Q: The target is an SH3 domain-containing protein from Streptomyces: MKSVVRRRGAIVAALSAGALALATGNASAANALIHVTSGAGAGVYNTTHTRFGKVGIPDLGFGDAIVADCWDRGDNLSNHGNVWYHTVSERYTAGTGQELFVTGWTYGAYVDGNEAFHSGDIPEC

The starting antibody Fv is: VH: QVQLVQSGAEVKKPGASVKVSCKAFGYTFTKYYMHWVRQAPGQGLEWVGWINPSFGETRYAQKFQGRVTMTRDTSISTAYMELSRLRSDDTAVYYCARSLRKLGPGAFGYWGQGTMVTVSS VL: DIQMTQSPSSVSASVGDRVTIACQASQSIRKYLNWYQQRPGKAPQLLIYKASTLHSGVPSRFSGSGSGTDFTLTINSLQPEDFATYYCQQLITIPATFGGGTKLEIK

Here is the predicted structure of the unmutated complex.
């Protein structure tokens, strides 16, 4: 069980009345830039279920990045959880330097070990 | 309900700068990319660049690289495009346009009314 | 950069006609093709995104088709308000690029 833990921003330290101006702006981001820190290779899939195939762009590797807007549940690959990132752009920073805006799904564990999910950087879809 | 309201027309001399504003209404400003597109008189549409207001990240078309700066002020839901070292061929209507859906640069779903920038000696 | 070629550059048609506008990309853009309508003196308006999905409020006489490099916008039963310029546009990668436009004139 990997429950979603929603967080209230980087200024989440409970602050006094002065913190009202500081604390109010840190909602879950509408999107997040997520660096690929796993060496597993993250495919970009048509759905959160791998049987429906990849969208047909190169897998993302260590040093690449994605922009994701939400997460959802899907296949549990090799018992690394069921969290998938809805991916709206791909940055092949470690390779060609190309940036694509192909919508698809990346397996969170193979992107960043689910760090963005655990940190609440993106909401559930 | 979604509305983008741009600043008024500008007349500039070559070599000057112009800063066009685009104030957003009716949606959460930081959840959608803002694009800038221009159209010279009688000509087609030309993409200038975008800003992702949540990151502050920008991308510019190569021909504007080094002359354009896109910024935003999230406290007033306003995007800005500044174009420097103006030339007569920068004369155009400049549009802001919001992405249709969250978090992709995607289709340009909603457009401002346009700002005419005239560059003349 | 991905070049977008529209044809024809202009077309004359009568109310009630079926009009077809073509757009070709210099390389595959999959389904990441959008269509805009621009009436004279007005900002463009989104008609179709992802090749074939009508934007909210767009009349059903408009349709889009295609994938890869070849795309088509079709207007069934042309109306007087359809007199405008139409642009295709890709954004699978930067820079976003537009076709040269197709001016639709009513006979």
């Amino acid at each position: 069980m990997k429950s979603v833990v929603r967080r209230r921003g980087a200024i989440v330290a409970a602050l006094s009345a002065g913190a009202l101006a500081l604390a109010t702006g840190n909602a879950s981001a509408a999107n997040a830039l997520i660096h690929v820190t796993s060496g597993a290779g993250a495919g970009v899939y048509n759905t959160t279920h791998t049987r429906f195939g990849k969208v047909g762009i190169p897998d993302l590797g260590f040093g690449d990045a994605i922009v994701a807007d939400c997460w959802d549940r899907g296949d549990n690959l090799s018992n690394h959880g069921n969290v998938w990132y809805h991916t709206v752009s791909e940055r092949y920073t470690a390779g060609t330097g190309q940036e694509l805006f192909v919508t698809g799904w990346t397996y969170g564990a193979y992107v960043d070990g689910n760090e963005a999910f655990h940190s609440g950087d993106i909401p559930e879809c | 309900q979604v509305q983008l309201v741009q600043s008024g027309a500008e007349v500039k001399k070559p070599g000057a700068s112009v800063k066009v504003s685009c104030k957003a209404f009716g949606y959460t400003f930081t959840k959608y990319y803002m694009h800038w597109v221009r159209q010279a008189p009688g000509q087609g549409l030309e993409w200038v660049g975008w800003i992702n207001p949540s990151f502050g990240e920008t991308r510019y078309a190569q021909k504007f690289q080094g002359r354009v700066t896109m910024t935003r002020d999230t406290s007033i839901s306003t995007a800005y495009m500044e174009l420097s070292r103006l030339r007569s061929d920068d004369t155009a209507v400049y549009y802001c346009a919001r992405s249709l859906r969250k978090l992709g640069p995607g289709a340009f779903g909603y457009w401002g009314q346009g700002t005419m920038v005239t560059v003349s000696s | 950069d991905i070049q977008m070629t529209q044809s024809p550059s202009s077309v004359s048609a009568s109310v009630g006609d079926r009009v077809t506008i073509a757009c070709q990309a210099s390389q595959s853009i999959r389904k990441y093709l959008n269509w805009y309508q621009q009436r004279p003196g007005k900002a463009p308006q989104l008609l179709i995104y992802k090749a074939s999905t009508l934007h909210s409020g767009v009349p059903s006489r408009f349709s889009g088709s295609g994938s890869g490099t070849d795309f088509t916008l079709t207007i069934n039963s042309l109306q007087p308000e359809d007199f405008a310029t139409y642009y295709c546009q890709q954004l699978i990668t930067i820079p976003a690029t537009f076709g040269g436009g197709t001016k639709l004139e009513i006979k």

A: Every structure and binding outcome here comes from computation, not from measurement.

Q: Numbering each chain sequentially, what does light-chain Leu91 to Gly do?

A: It is predicted to weaken binding greatly. Leucine rests against target Phe101, and glycine has no side chain to offer that ring. The candidate cannot be placed reliably, so its contacts are unknown.

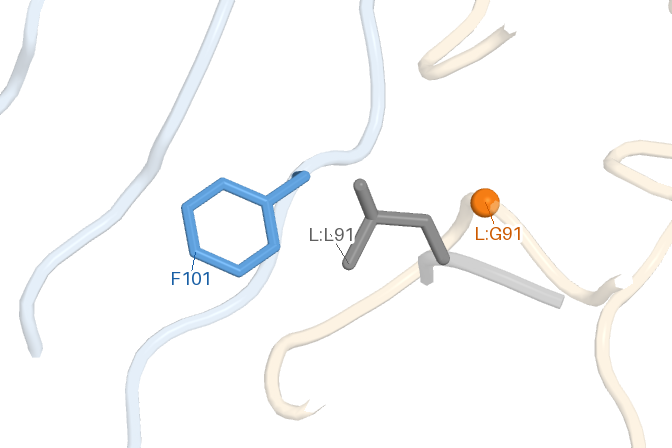
Light-chain Leu91 to Gly is overlaid on the earlier pose beside target Phe101, with old in gray, new in orange and target in blue. Dashes in these pictures mark polar contacts in a single prediction; some don't hold up in repeat predictions, and the text doesn't count them.

Q: What about heavy-chain Thr30 to Trp with Arg59 to Asn?

A: Predicted affinity decreases sharply. Thr30 only grazes target Ala30, while Arg59 forms a salt bridge with target Glu99 that neutral asparagine cannot make. That loss may matter, but the new pose is uncertain and either substitution could be responsible.

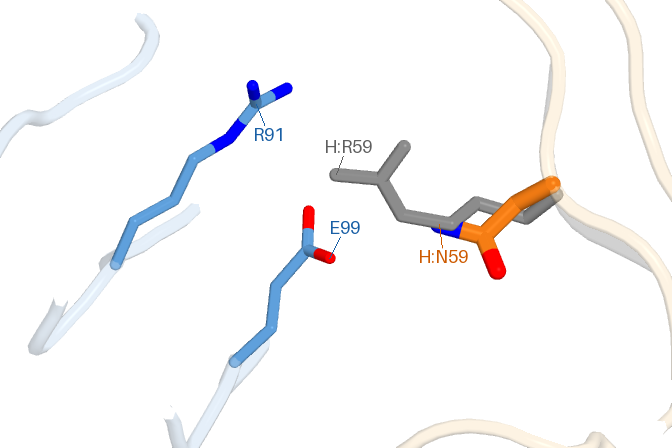
Heavy-chain Arg59 to Asn is overlaid on the earlier pose near target Arg91 and Glu99.

Q: And light-chain Arg30 to Tyr?

A: Predicted affinity increases greatly, making this the current lead. Arginine hydrogen-bonds to the backbone of target Val55; in a shifted pose, tyrosine lies against target Ile57 and Pro58. A broad ring probably suits this nonpolar loop better than a flexible, charged side chain.

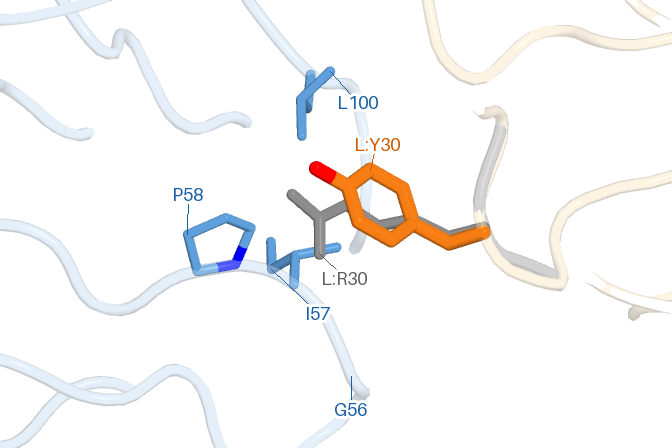
Light-chain Arg30 to Tyr is shown in the new pose with target Ile57 and Pro58.

Q: How does heavy-chain Ser54 to Arg with Phe55 to Ile fare?

A: The pair is predicted to strengthen binding and is carried forward. Serine hardly reaches target Ala29, whereas the longer arginine hydrogen-bonds to that residue's backbone and to target Asn31, and touches target Ser28. At heavy-chain position 55, packing shrinks from target Ala29, Ala30 and Asn31 to Ala30 alone. The new hydrogen bonds may outweigh this, though neither substitution is tested separately.

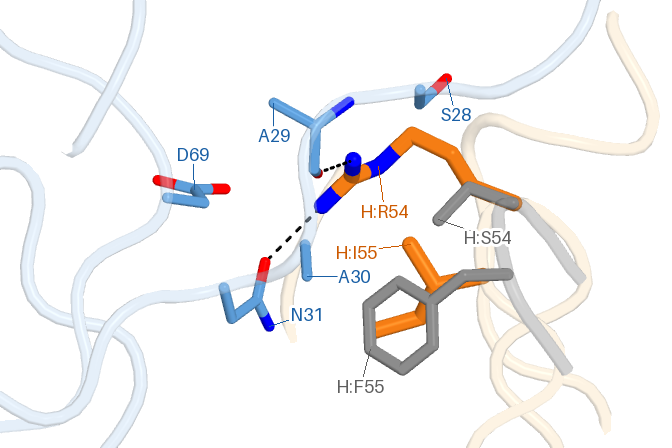
Heavy-chain Ser54 to Arg and Phe55 to Ile appear with target Ser28 through Asn31.

Q: What happens with light-chain Tyr30 to Leu and Ile92 to Val?

A: Predicted affinity decreases. Leucine keeps tyrosine's contact with target Ile57 but loses target Pro58. Valine preserves isoleucine's packing against target Leu100 and Val102 and its backbone hydrogen bond with target Phe101, so the missing ring is the likelier cause.

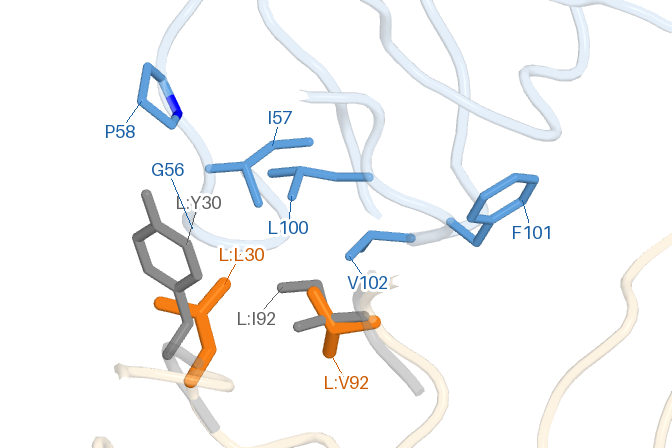
Light-chain Tyr30 to Leu and Ile92 to Val appear with target Ile57, Pro58 and Leu100 through Val102.

Q: And light-chain Leu91 to Ser?

A: This is predicted to weaken binding substantially. In the current lead, leucine only brushes target Phe101, as does serine, so direct contact explains little. The pose shifts, however: heavy-chain Arg101 gains hydrogen bonds to target Val88 and Thr103, while contacts with target Asn31, Pro58 and His86 are lost. Leucine may help hold the binding loops in position.

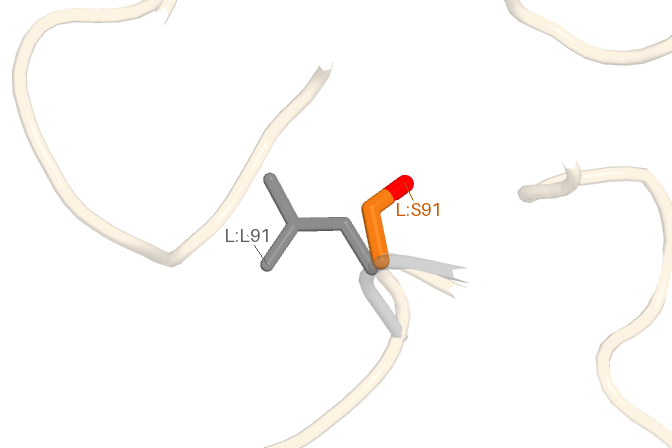
Light-chain Leu91 to Ser is shown with no target residue near enough to draw.

Q: What of light-chain Tyr32 to Asp with Ile92 to Leu?

A: Binding is predicted to weaken. Tyrosine hydrogen-bonds to the backbone of target Val55 and leans on target Val102; the short, charged aspartate merely skims target Phe101 and Val102. Leucine keeps isoleucine's backbone hydrogen bond but also loses target Val102. Poorer coverage of that nonpolar residue plausibly contributes.

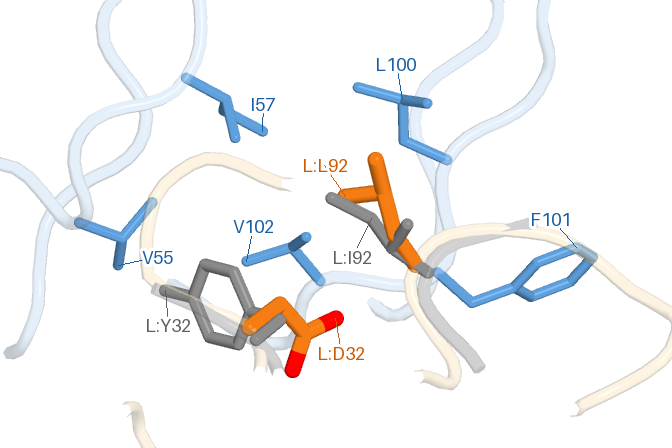
Light-chain Tyr32 to Asp and Ile92 to Leu appear with target Val55, Phe101 and Val102.

Q: Suppose heavy-chain Leu103 to Arg comes with light-chain Leu91 to Asp?

A: Predicted affinity decreases steeply, and the candidate adopts a different pose. Arginine retains leucine's contact with target His86, adding target Cys70 and a salt bridge to target Asp69. Aspartate trades a marginal touch on target Phe101 for no consistent contact. Given the glycine and serine results, replacing light-chain Leu91 is the more probable culprit.

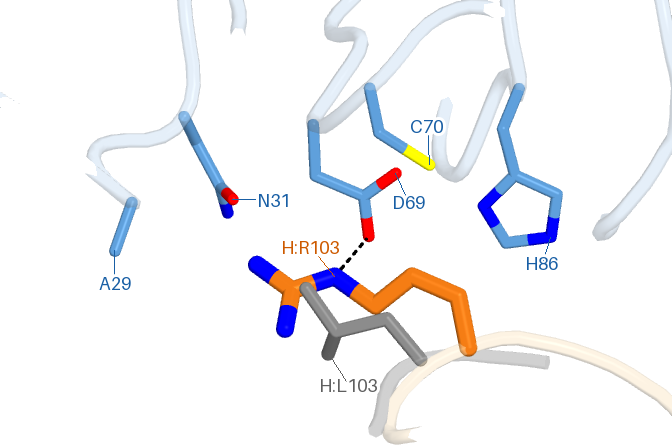
Heavy-chain Leu103 to Arg is shown in the new pose with target Asp69, Cys70 and His86.

Q: How about heavy-chain Arg59 to Tyr with Leu103 to Phe?

A: Together they are predicted to weaken binding. Phenylalanine meets target His86 just as leucine does. Tyrosine has no stable target contact, which removes arginine's close approach to the like-charged target Arg91 but also its salt bridge with target Glu99. The bridge may be worth more than the repulsion costs.

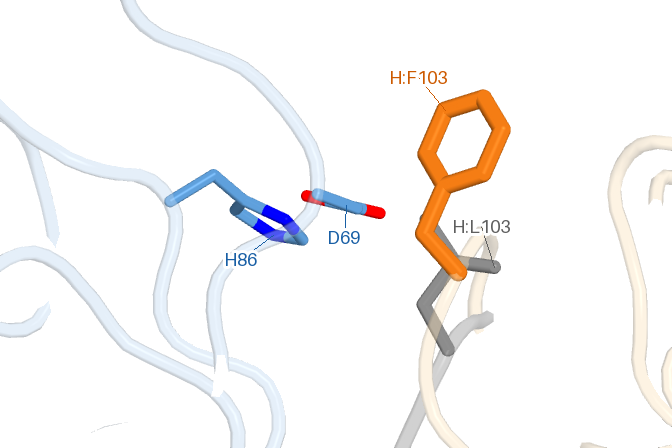
Heavy-chain Leu103 to Phe is drawn with target Asp69 and His86.

Q: And heavy-chain Glu57 to Tyr with light-chain Thr93 to Tyr?

A: This candidate's predicted affinity decreases. Heavy-chain position 57 exchanges a faint contact with target Asn31 for one with target Phe101. Light-chain Tyr93 keeps threonine's packing against target Gln98, adds a hydrogen bond to it and reaches target Leu100. Elsewhere, heavy-chain Arg54 loses its hydrogen bond to target Asn31, which might offset those gains.

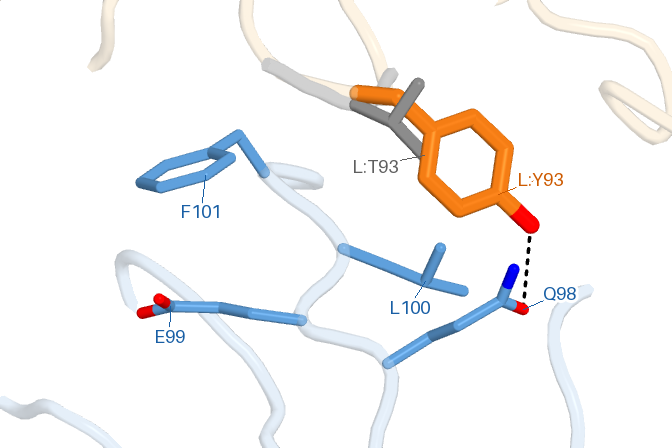
Light-chain Thr93 to Tyr is drawn with target Gln98 through Phe101.

Q: What follows from heavy-chain Ile55 to Val with light-chain Tyr30 to His?

A: The combination is predicted to weaken binding severely. Valine sits against target Ala29 instead of Ala30. Histidine keeps target Ile57 and hydrogen-bonds to the backbone of target Gly56, but loses target Pro58. Its smaller, more polar ring may cover this loop poorly, although valine could share the blame.

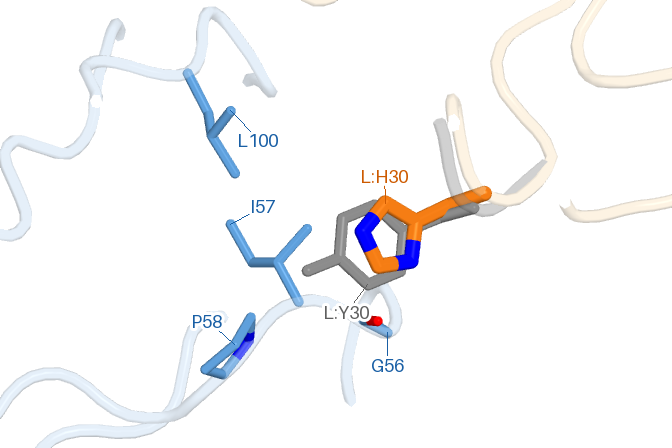
Light-chain Tyr30 to His appears with target Gly56, Ile57 and Pro58.

Q: What does light-chain Thr93 to Tyr do alone?

A: Predicted affinity is essentially unchanged, so threonine stays. Tyrosine extends the packing from target Gln98 to Leu100 without evident benefit. This suggests that heavy-chain Glu57 to Tyr drives the decrease when the two are paired.

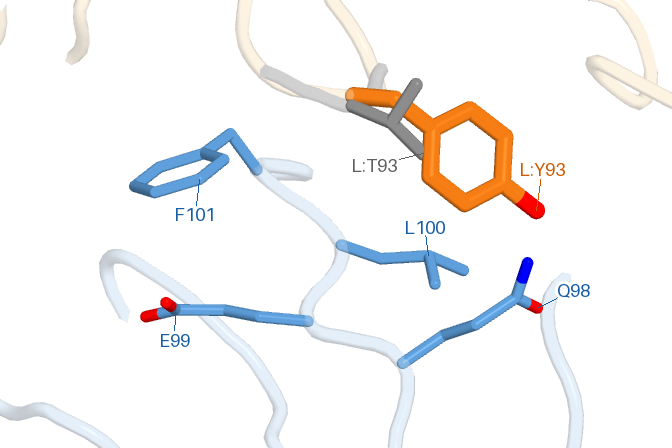
Light-chain Thr93 to Tyr is shown beside target Gln98 and Leu100.

Q: And light-chain Tyr30 to Thr with Thr93 to Ser?

A: A large decrease in predicted affinity follows. Threonine at position 30 gives up target Ile57 and Pro58, scarcely reaching target Gly56. Serine loses target Gln98 and only grazes target Glu99 and Phe101. Both smaller side chains shed packing, so both may contribute.

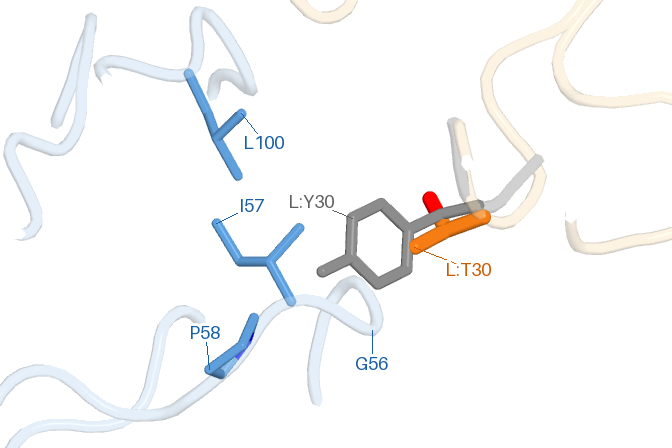
Light-chain Tyr30 to Thr is drawn with target Gly56, Ile57 and Pro58.

Q: What about heavy-chain Leu103 to Arg with Gly104 to Ser?

A: The pair is predicted to strengthen binding, giving a new current lead. Arginine keeps leucine's contact with target His86, lies along target Asp69 and Cys70, and forms a salt bridge with that aspartate. Where glycine hardly meets target Thr103, serine packs against it and adds a hydrogen bond. Heavy-chain Arg54 also gains a salt bridge to target Asp69. Better polar pairing probably helps, though neither substitution can be credited alone.

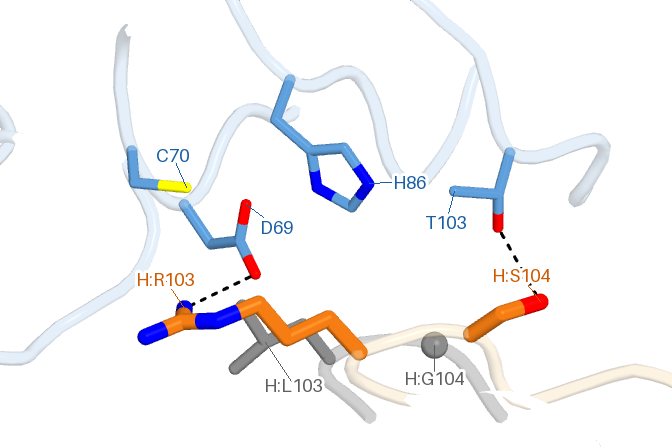
Heavy-chain Leu103 to Arg and Gly104 to Ser appear with target Asp69, Cys70, His86 and Thr103.

Q: Which candidate ranks highest overall?

A: That last one, with a confidently modelled interface and predicted affinity far above the start. It carries light-chain Tyr30 and heavy-chain Arg54, Ile55, Arg103 and Ser104: VH: QVQLVQSGAEVKKPGASVKVSCKAFGYTFTKYYMHWVRQAPGQGLEWVGWINPRIGETRYAQKFQGRVTMTRDTSISTAYMELSRLRSDDTAVYYCARSLRKRSPGAFGYWGQGTMVTVSS VL: DIQMTQSPSSVSASVGDRVTIACQASQSIYKYLNWYQQRPGKAPQLLIYKASTLHSGVPSRFSGSGSGTDFTLTINSLQPEDFATYYCQQLITIPATFGGGTKLEIK

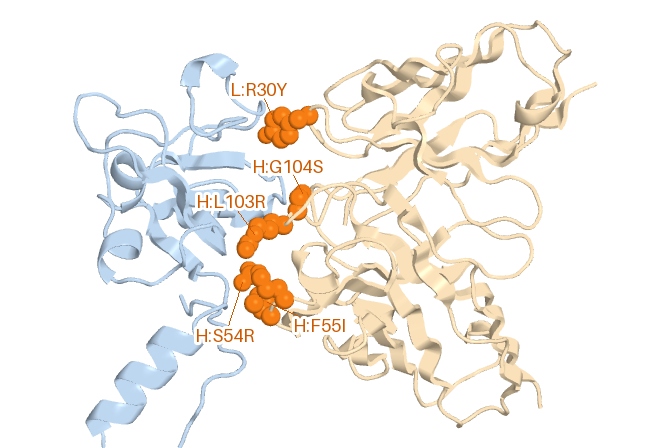
The final complex shows the target in pale blue and the binder in pale orange, with substituted side chains as orange spheres.

Q: What does this target want from a binder?

A: The predictions favor nonpolar coverage of two target loops. Light-chain Tyr30 spans target Ile57 and Pro58, light-chain Tyr32 and Ile92 cover target Val102, and heavy-chain Trp50 and Pro105 join light-chain Ile94 around target Phe101. They also favor long, positive side chains facing the acidic residues: heavy-chain Arg54 and Arg103 at target Asp69, and heavy-chain Arg59 at target Glu99. Heavy-chain Ser104 supplies a small hydrogen-bonding partner for target Thr103.

They argue against shrinking light-chain Tyr30, removing the charge of heavy-chain Arg59, or putting a small or polar residue in place of light-chain Leu91, however little it touches the target.